# Nanobody design against an ArsR-type HTH protein from Flavobacteriaceae

Target sequence: MGASKTHIFSLPQNELAQVAKVLAHPARIAILEYISRQENCICNDLVDVIGLSQPTISQHLNEIKKIGLLKGTFEGKNLCYCINKERWEELQQSFNTFFTNINYNCC

Starting nanobody (VHH): QLQLVESGGGLVQAGGSMRLSCAASGSISGYSMGWHRQAPGKQRELVAAIFNDVTYYDDSVKGRFTISRDNTKNTVYLQMNSLKVEDTAVYYCARLDLLTGLAKYWGQGTQVTVSS

Backbone model:
Amino acid sequence: MGASKTHIFSLPQNELAQVAKVLAHPARIAILEYISRQENCICNDLVDVIGLSQPTISQHLNEIKKIGLLKGTFEGKNLCYCINKERWEELQQSFNTFFTNINYNCC
Amino acid sequence: QLQLVESGGGLVQAGGSMRLSCAASGSISGYSMGWHRQAPGKQRELVAAIFNDVTYYDDSVKGRFTISRDNTKNTVYLQMNSLKVEDTAVYYCARLDLLTGLAKYWGQGTQVTVSS
């Protein structure tokens, strides 16, 4: 999020925008798709799966953490992650509501 | 199942300060958190909310109240300065659904009483 102007907009507008910003990177999409397909939490290195360096993957995981989509320990060296199903469903509903709330009766 | 427990309320004279704390039983990282208050005979109202680095304040408390959070302690704070008698209420911590603005989880509340 850029500096300082976020208080002009509503909290829902800021949250949805921050979620969209996290999704606006192909590496984070790939990471989320991989993790969401797993039946259990992932404790292994994503380097071989994603094809990015460990520091880069860690940066992307931290961005995803900012919107609450991952459960697990995000600090330290041997981390385990899984999808936060409750948050996933909440964000899914938020996007569905946003895209559904249109009016066809104007101009 | 998230549990929220408020503390720090009590009696304070007008013009005074008070800090409320809200301890969460689980991670609050990545969620919007808010403080609501309910004065006697009135509806519960949102006073302040925070999501990452974005804050909201009701006009009645702007410049006097500051919301903050410590995600490593799963705790949300409300610093209340320049308290007025009309700030008297039960204050509730909540985790908010930001699209609707409705609280999904509530604390049990802490009484704040501001005397003249």
């Amino acid at each position: 999020m850029g500096a300082s102007k976020t208080h002009i907009f509503s909290l829902p507008q800021n949250e949805l925008a921050q979620v969209a910003k996290v999704l606006a990177h192909p590496a984070r999409i790939a990471i989320l798709e991989y993790i969401s397909r797993q039946e259990n939490c992932i404790c292994n290195d994503l380097v071989d799966v994603i094809g990015l360096s460990q520091p880069t993957i860690s940066q992307h995981l931290n961005e995803i953490k900012k919107i609450g989509l991952l459960k697990g320990t995000f600090e330290g060296k041997n981390l385990c992650y899984c999808i936060n199903k409750e948050r996933w469903e909440e964000l899914q509903q938020s996007f569905n509501t946003f895209f559904t709330n249109i009016n066809y009766n104007c101009c | 199942q998230l549990q929220l427990v408020e503390s720090g309320g009590g009696l304070v004279q007008a013009g005074g300060s008070m800090r409320l704390s809200c301890a969460a039983s689980g991670s609050i990282s990545g969620y919007s958190m808010g403080w609501h208050r309910q004065a006697p005979g009135k509806q519960r109202e949102l006073v302040a909310a925070i999501f990452n680095d974005v804050t909201y304040y009701d006009d009645s408390v702007k410049g006097r109240f500051t919301i903050s959070r410590d995600n490593t302690k799963n705790t949300v704070y409300l610093q209340m300065n320049s308290l007025k008698v009309e700030d008297t209420a039960v204050y509730y911590c909540a985790r908010l659904d930001l699209l609707t603005g409705l609280a999904k989880y509530w604390g049990q509340g802490t009484q704040v009483t501001v005397s003249s």

The target is an HTH arsR-type domain-containing protein from Flavobacteriaceae. The site is mostly helical and brings together three parts of its chain: a stretch near the N-terminus that includes E15 and Q18, a short segment around K66, and a later stretch carrying the charged residues E86, R87 and E90. Residues are numbered sequentially along each chain, not by an antibody scheme.

In the starting design, the binder's CDR1 meets target N84 and R87, while CDR2 lies against target T6, N14, E15, Q18 and K66. CDR3 forms salt bridges with target E86 and E90 and rests its leucines on target E15 and T97. Every structure and binding outcome here is computed, not measured. Each trial is compared with the working design, the best one so far, which at first is the starting nanobody.

## Trial 1: S29I/D53E

Binder S29 in CDR1, which grazes target K65 and G68, becomes isoleucine. Binder D53 in CDR2, in light contact with target Q18, becomes the longer glutamate. The variant is expected to bind about as well as the working design, and neither change is kept.

I29 settles against target K65, while E53 finds no lasting partner. Both positions may be too peripheral to matter much, although a small gain at one could also be cancelling a small loss at the other.

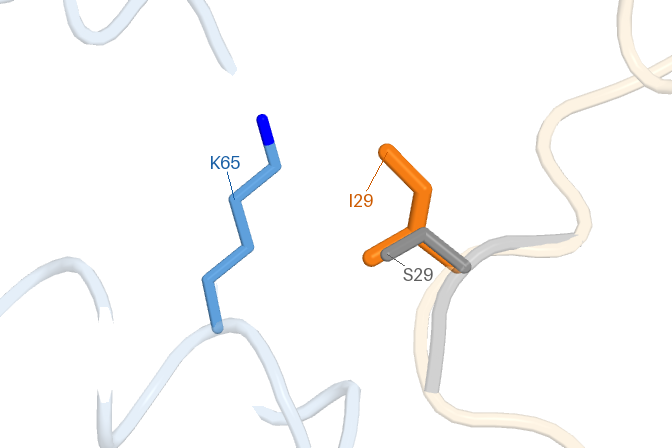
Close-up of S29I beside target K65, with the old side chain in gray, the new one in orange and the target in blue. Here and below, any dashes link polar atoms that lie close in one sampled model; a bond that most other predictions lack is treated as absent in the text.

## Trial 2: Y56G

Glycine removes the whole side chain of binder Y56, a CDR2 residue that only brushes target L11. Predicted binding is essentially unchanged, and the working design keeps its tyrosine.

G56 has no steady contact with the target, but nearby binder V54 now lies against target L11. The ring probably contributes little here, and its neighbour may make up for what is lost.

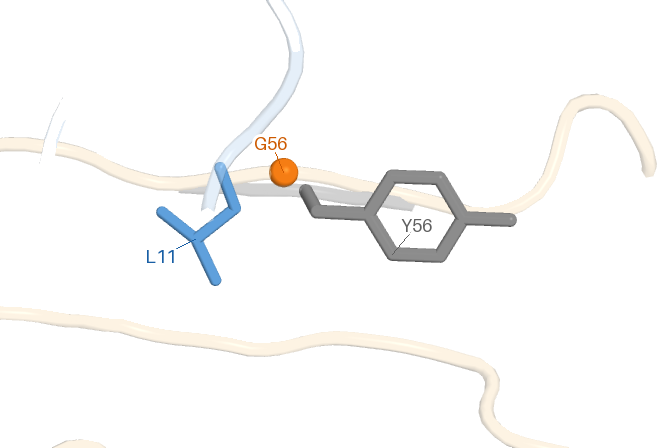
The Y56G change, shown with target L11.

## Trial 3: G30W

Binder G30 in CDR1 hydrogen bonds to target R87 through its backbone. With tryptophan in its place, the nanobody is expected to be a weaker binder, so glycine stays.

The variant cannot be placed on the target with confidence, which leaves its contacts unknown. Glycine fits tight spaces and allows backbone angles that other residues resist. A large indole ring could crowd the site or reshape the loop where it meets target R87.

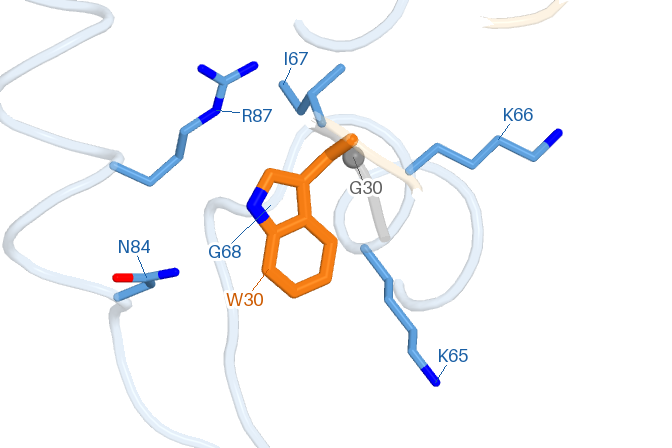
G30W among target K65, K66, I67, G68, N84 and R87.

## Trial 4: R95Y

Tyrosine replaces binder R95, the CDR3 arginine that forms salt bridges with target E86 and E90. A weaker binder is expected, and the change is dropped.

No reliable bound structure emerges. The likely cost is the positive charge: tyrosine can hydrogen bond to a carboxylate, but it cannot offset the charge of this acidic patch, and its rigid ring has a very different shape from the flexible arginine.

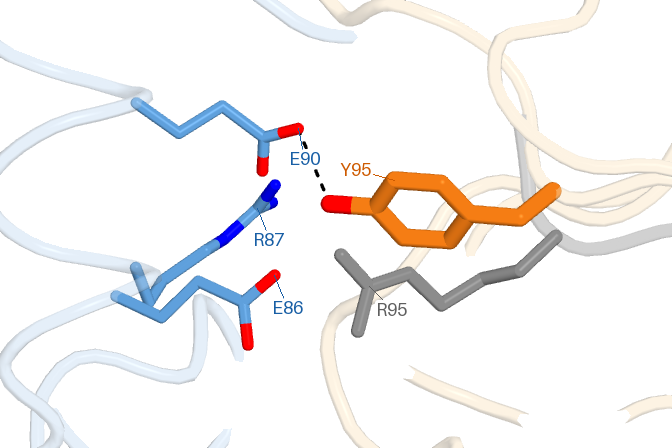
R95Y with target E86, R87 and E90.

## Trial 5: Y31N/F51K

Binder Y31, which hydrogen bonds to target N84 and leans on R87, becomes asparagine. Binder F51, which lies across target E15 and Q18, becomes lysine. Together the changes are expected to give a weaker binder, and neither is carried forward.

The modelled complex is too uncertain to show new contacts. Lysine might seem a good partner for target E15, but each change trades a broad aromatic surface for a narrower polar side chain. Lost packing is a plausible cause, though the blame cannot be assigned to either position alone.

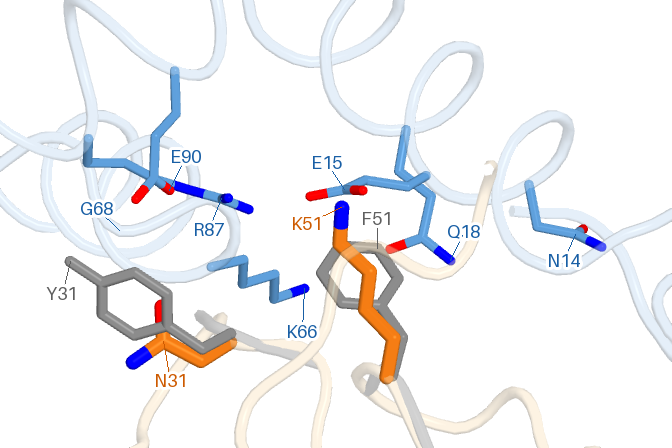
Y31N/F51K laid onto the earlier design's pose, with target N14, E15, Q18, K66, G68, R87 and E90.

## Trial 6: S32D

Binder S32 in CDR1 sits just within reach of target E15 and is changed to aspartate. This variant is expected to be a weaker binder than the working design, which retains serine.

There is no trustworthy pose to inspect. The change would put a negative charge close to the target's glutamate, so repulsion is a reasonable guess, perhaps along with the cost of stripping water from a carboxylate.

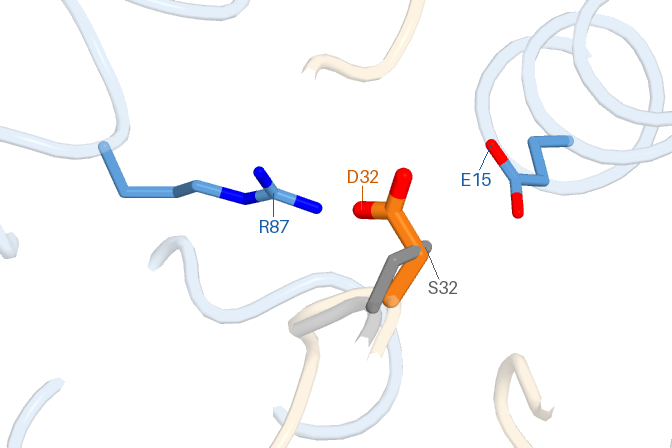
S32D near target E15 and R87.

## Trial 7: Y31P

Proline takes the place of binder Y31, the CDR1 tyrosine that bonds to target N84 and rests on R87. The result is expected to be a weaker binder and is set aside.

How it would sit on the target is unclear. Proline has neither an aromatic ring nor a backbone NH, and it restricts the shape of the loop. Asparagine also removes this ring in trial 5, so both results fit a need for aromatic packing at position 31, though neither proves it.

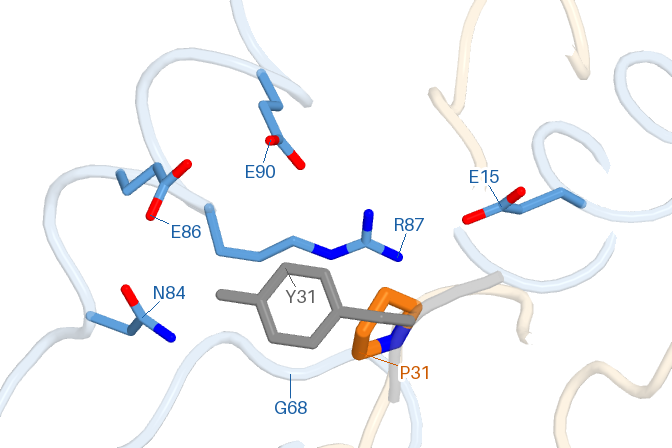
Y31P with target E15, G68, N84, E86, R87 and E90.

## Trial 8: A49F

Binder A49 in CDR2 makes only glancing contact with target L11. Enlarging it to phenylalanine is expected to make the nanobody a weaker binder, and alanine remains.

The prediction does not settle on a dependable complex. Although a leucine is an attractive partner for phenylalanine, the ring may not fit at this position, where it could push against the target or the binder's own neighbouring side chains.

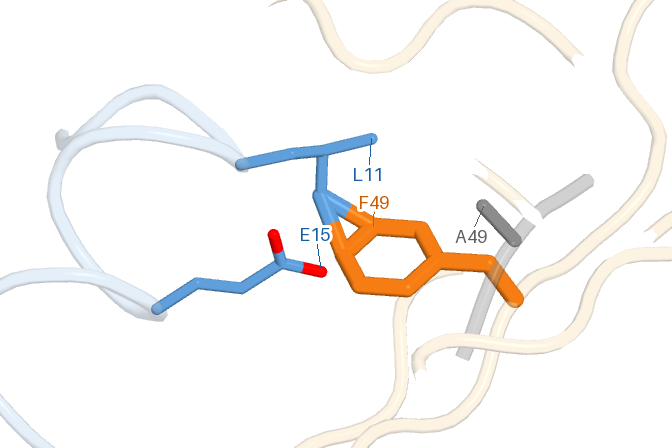
A49F beside target L11 and E15.

## Trial 9: Y31F/D97R

Binder Y31, with its hydrogen bond to target N84 and its packing against R87, loses its hydroxyl to become phenylalanine. Binder D97 in CDR3, which has no regular target contact, reverses charge to become arginine. The variant is expected to be a much stronger binder and becomes the working design.

F31 gives up the bond to target N84 but lies against both G68 and R87, while R97 only skims target E90. Elsewhere, binder D53 gains a hydrogen bond to target Q18, the backbone of binder L98 bonds to target E90, and binder L99 gains contact with target P12 while leaving T97. Binder R95 and K104 lose their salt bridges to target E90.

Phenylalanine may sit more comfortably without a hydroxyl to accommodate, and arginine may relieve repulsion near the target's glutamates, letting CDR3 settle differently. Because the changes arrive together, neither can be given the credit.

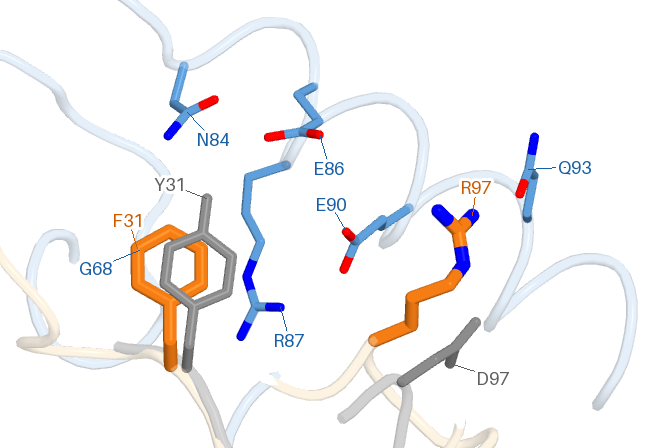
Y31F/D97R with target G68, N84, E86, R87, E90 and Q93.

## Trial 10: T100P

Binder T100, a CDR3 residue with no persistent target contact, becomes proline. The nanobody is now expected to be a weaker binder, so the working design keeps threonine.

P100 makes no steady contact either, but other residues shift. Binder L98 loses its packing against target V19 and its backbone bond to E90, and binder F31 comes away from target G68. Binder R95 regains its salt bridge to target E90. Proline probably bends CDR3 into a less suitable shape, which would explain how a residue outside the interface affects those within it.

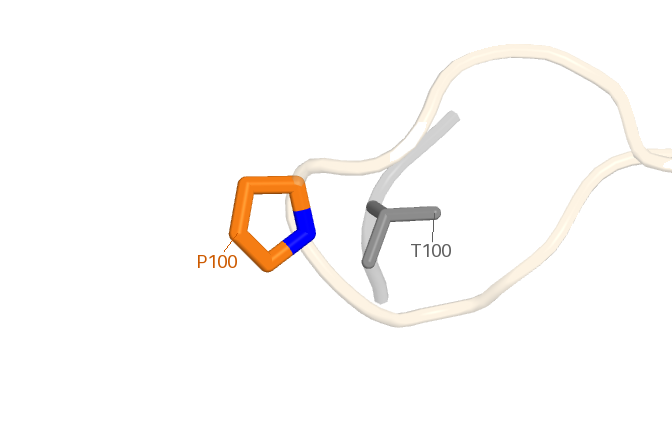
Close-up of T100P, with no target residue near enough to be drawn.

## Trial 11: L99Y

Tyrosine replaces binder L99 in CDR3. In the working design this leucine touches target P12, E15, L16 and S94, and its backbone hydrogen bonds to E15. A much stronger binder is expected, and L99Y joins Y31F/D97R in the working design.

Y99 keeps the backbone bond and the contacts with target P12, L16 and S94. It no longer packs against E15, but extends to target T97 and F98. The backbone of binder L98 also gains a hydrogen bond to target S94. The larger ring seems to fill a partly hydrophobic space between two helical stretches of the target more completely than leucine does.

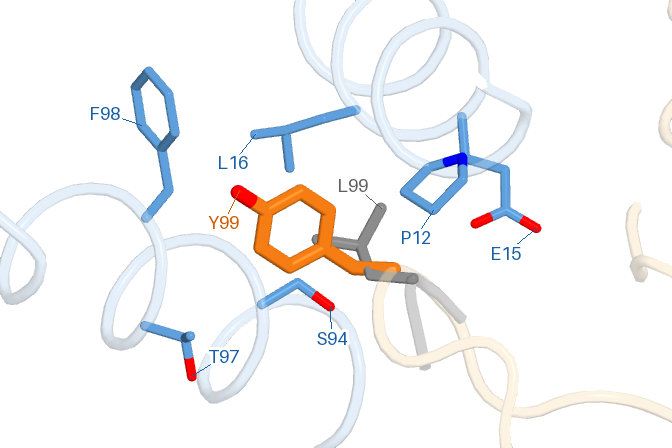
L99Y among target P12, E15, L16, S94, T97 and F98.

## Trial 12: L98W

Binder L98 is surrounded by target E15, V19, R87, E90, L91 and S94, with backbone hydrogen bonds to E90 and S94. Changing it to tryptophan is expected to produce a much weaker binder, and leucine is retained.

W98 keeps most of those neighbours and reaches target I67, while binder Y56 comes to rest on target L11. However, the backbone bonds and the packing against target S94 are gone. Leucine probably fills this pocket already, so the bulkier indole may force the loop's backbone away from the helix.

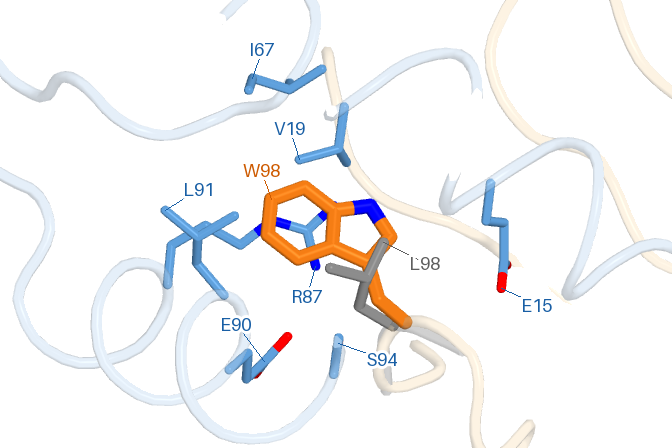
L98W with target E15, V19, I67, R87, E90, L91 and S94.

## Trial 13: S29D

Aspartate replaces binder S29, still in faint contact with target K65 and G68. The variant is expected to be neither a stronger nor a weaker binder, and the working design stands.

D29 touches the same residues just as lightly and forms no salt bridge with the lysine. Taken with the isoleucine in trial 1, this suggests a tolerant position at the rim of the interface.

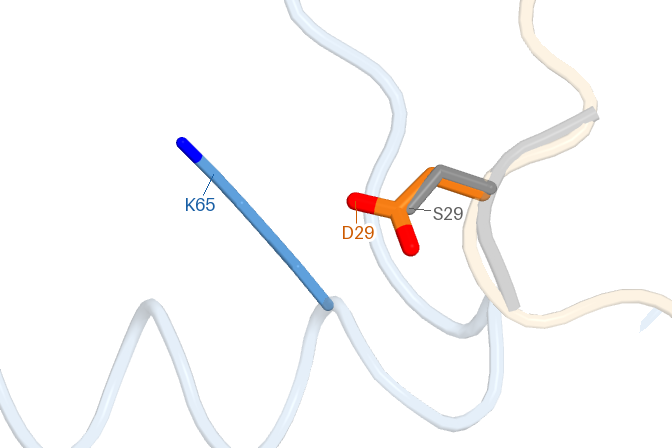
S29D next to target K65.

## Trial 14: F51L/R97S

Binder F51, lying on target E15 and Q18, becomes leucine. Binder R97, now loosely touching target E15 and E90, becomes serine. This combination is expected to be a much weaker binder and is not adopted.

L51 and S97 touch the same target residues as their predecessors, so the contacts do not explain the drop. Leucine may cover the surface less well than a flat ring, or the arginine's charge may help near the glutamates even without a salt bridge. Either change, or both, could be responsible.

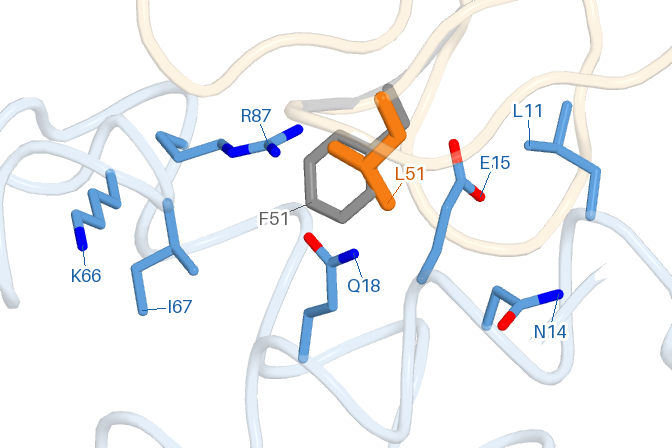
F51L with target L11, N14, E15, Q18, K66, I67 and R87.

## Trial 15: V54G

Binder V54 in CDR2 sits against target T6 and N14 and is cut back to glycine. Expected binding stays about level, so valine remains in the working design.

G54 has only a slight touch on target T6, but binder Y56 now lies against target S10, L11 and N14. This mirrors trial 2 and suggests that binder positions 54 and 56 can cover for each other.

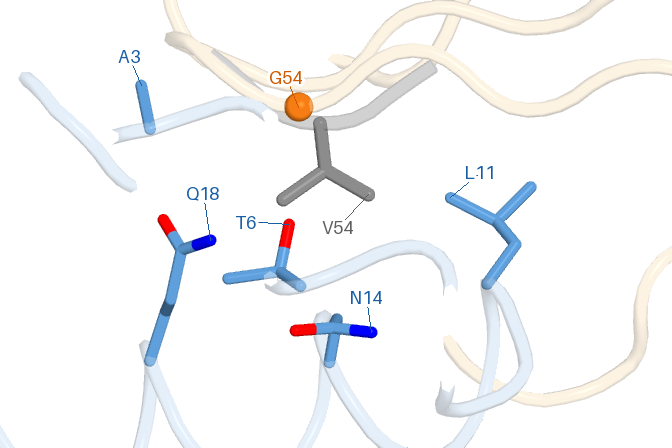
V54G with target A3, T6, L11, N14 and Q18.

## Trial 16: F31Y/Y99L

Two binder positions return to their starting residues while R97 stays. F31 rests on target G68 and R87, and Y99 contacts target P12, L16, S94, T97 and F98. With both reverted, the nanobody is expected to be a much weaker binder, and the working design is unchanged.

Y31 recovers its hydrogen bond to target N84 but leaves G68, and L99 falls short of target T97 and F98. Binder L98 loses its backbone bond to target S94. Target E86 loses its packing with binder K104 and its hydrogen bond with binder Y105. Given trial 11, the loss of Y99 probably explains much of the drop, and the separate value of F31 remains unknown.

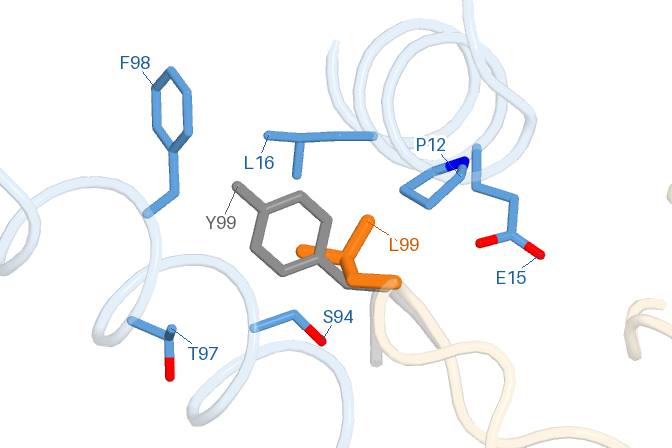
Y99L among target P12, E15, L16, S94, T97 and F98.

## The final design

The best design overall comes from trial 11 and carries Y31F/D97R/L99Y. It is expected to be a much stronger binder than the starting nanobody, and its interface is predicted with moderate confidence.

Final sequence: QLQLVESGGGLVQAGGSMRLSCAASGSISGFSMGWHRQAPGKQRELVAAIFNDVTYYDDSVKGRFTISRDNTKNTVYLQMNSLKVEDTAVYYCARLRLYTGLAKYWGQGTQVTVSS

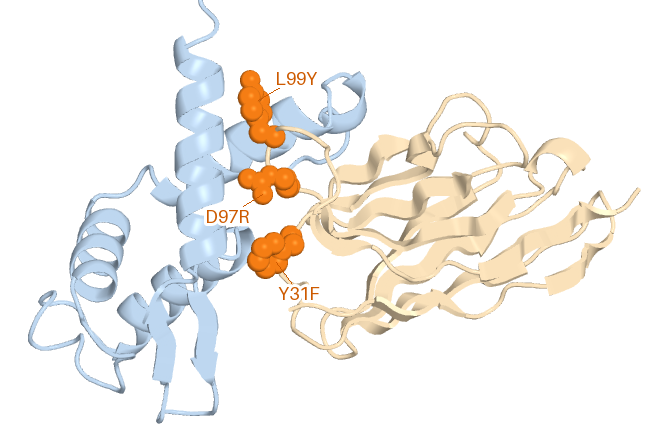
The whole final complex, with the target in pale blue, the binder in pale orange and the side chains that differ from the start as orange spheres.

## What this target wants from a binder

The predictions favor a closely fitted pair of residues in CDR3. Leucine suits binder position 98, where it reaches target V19 and L91 while its backbone bonds to E90 and S94. Tyrosine suits position 99, spanning from target P12 and L16 to T97 and F98, and is the only predicted gain traced to a single change.

Around this pair, the predictions favor positive charge toward target E86 and E90, supplied by binder R95 and K104, although the latter is never varied. They also favor glycine at binder position 30 and serine at 32, which hydrogen bonds to target E15 in the final model. An aromatic ring appears useful at 31. The specific preferences for binder F31, F51 and R97 rest only on paired changes, while positions 29, 53, 54 and 56 tolerate the substitutions tried.

The predictions argue against extra bulk at binder positions 30, 49 and 98, an acidic side chain at 32, loss of the arginine at 95, and proline at 31 or 100.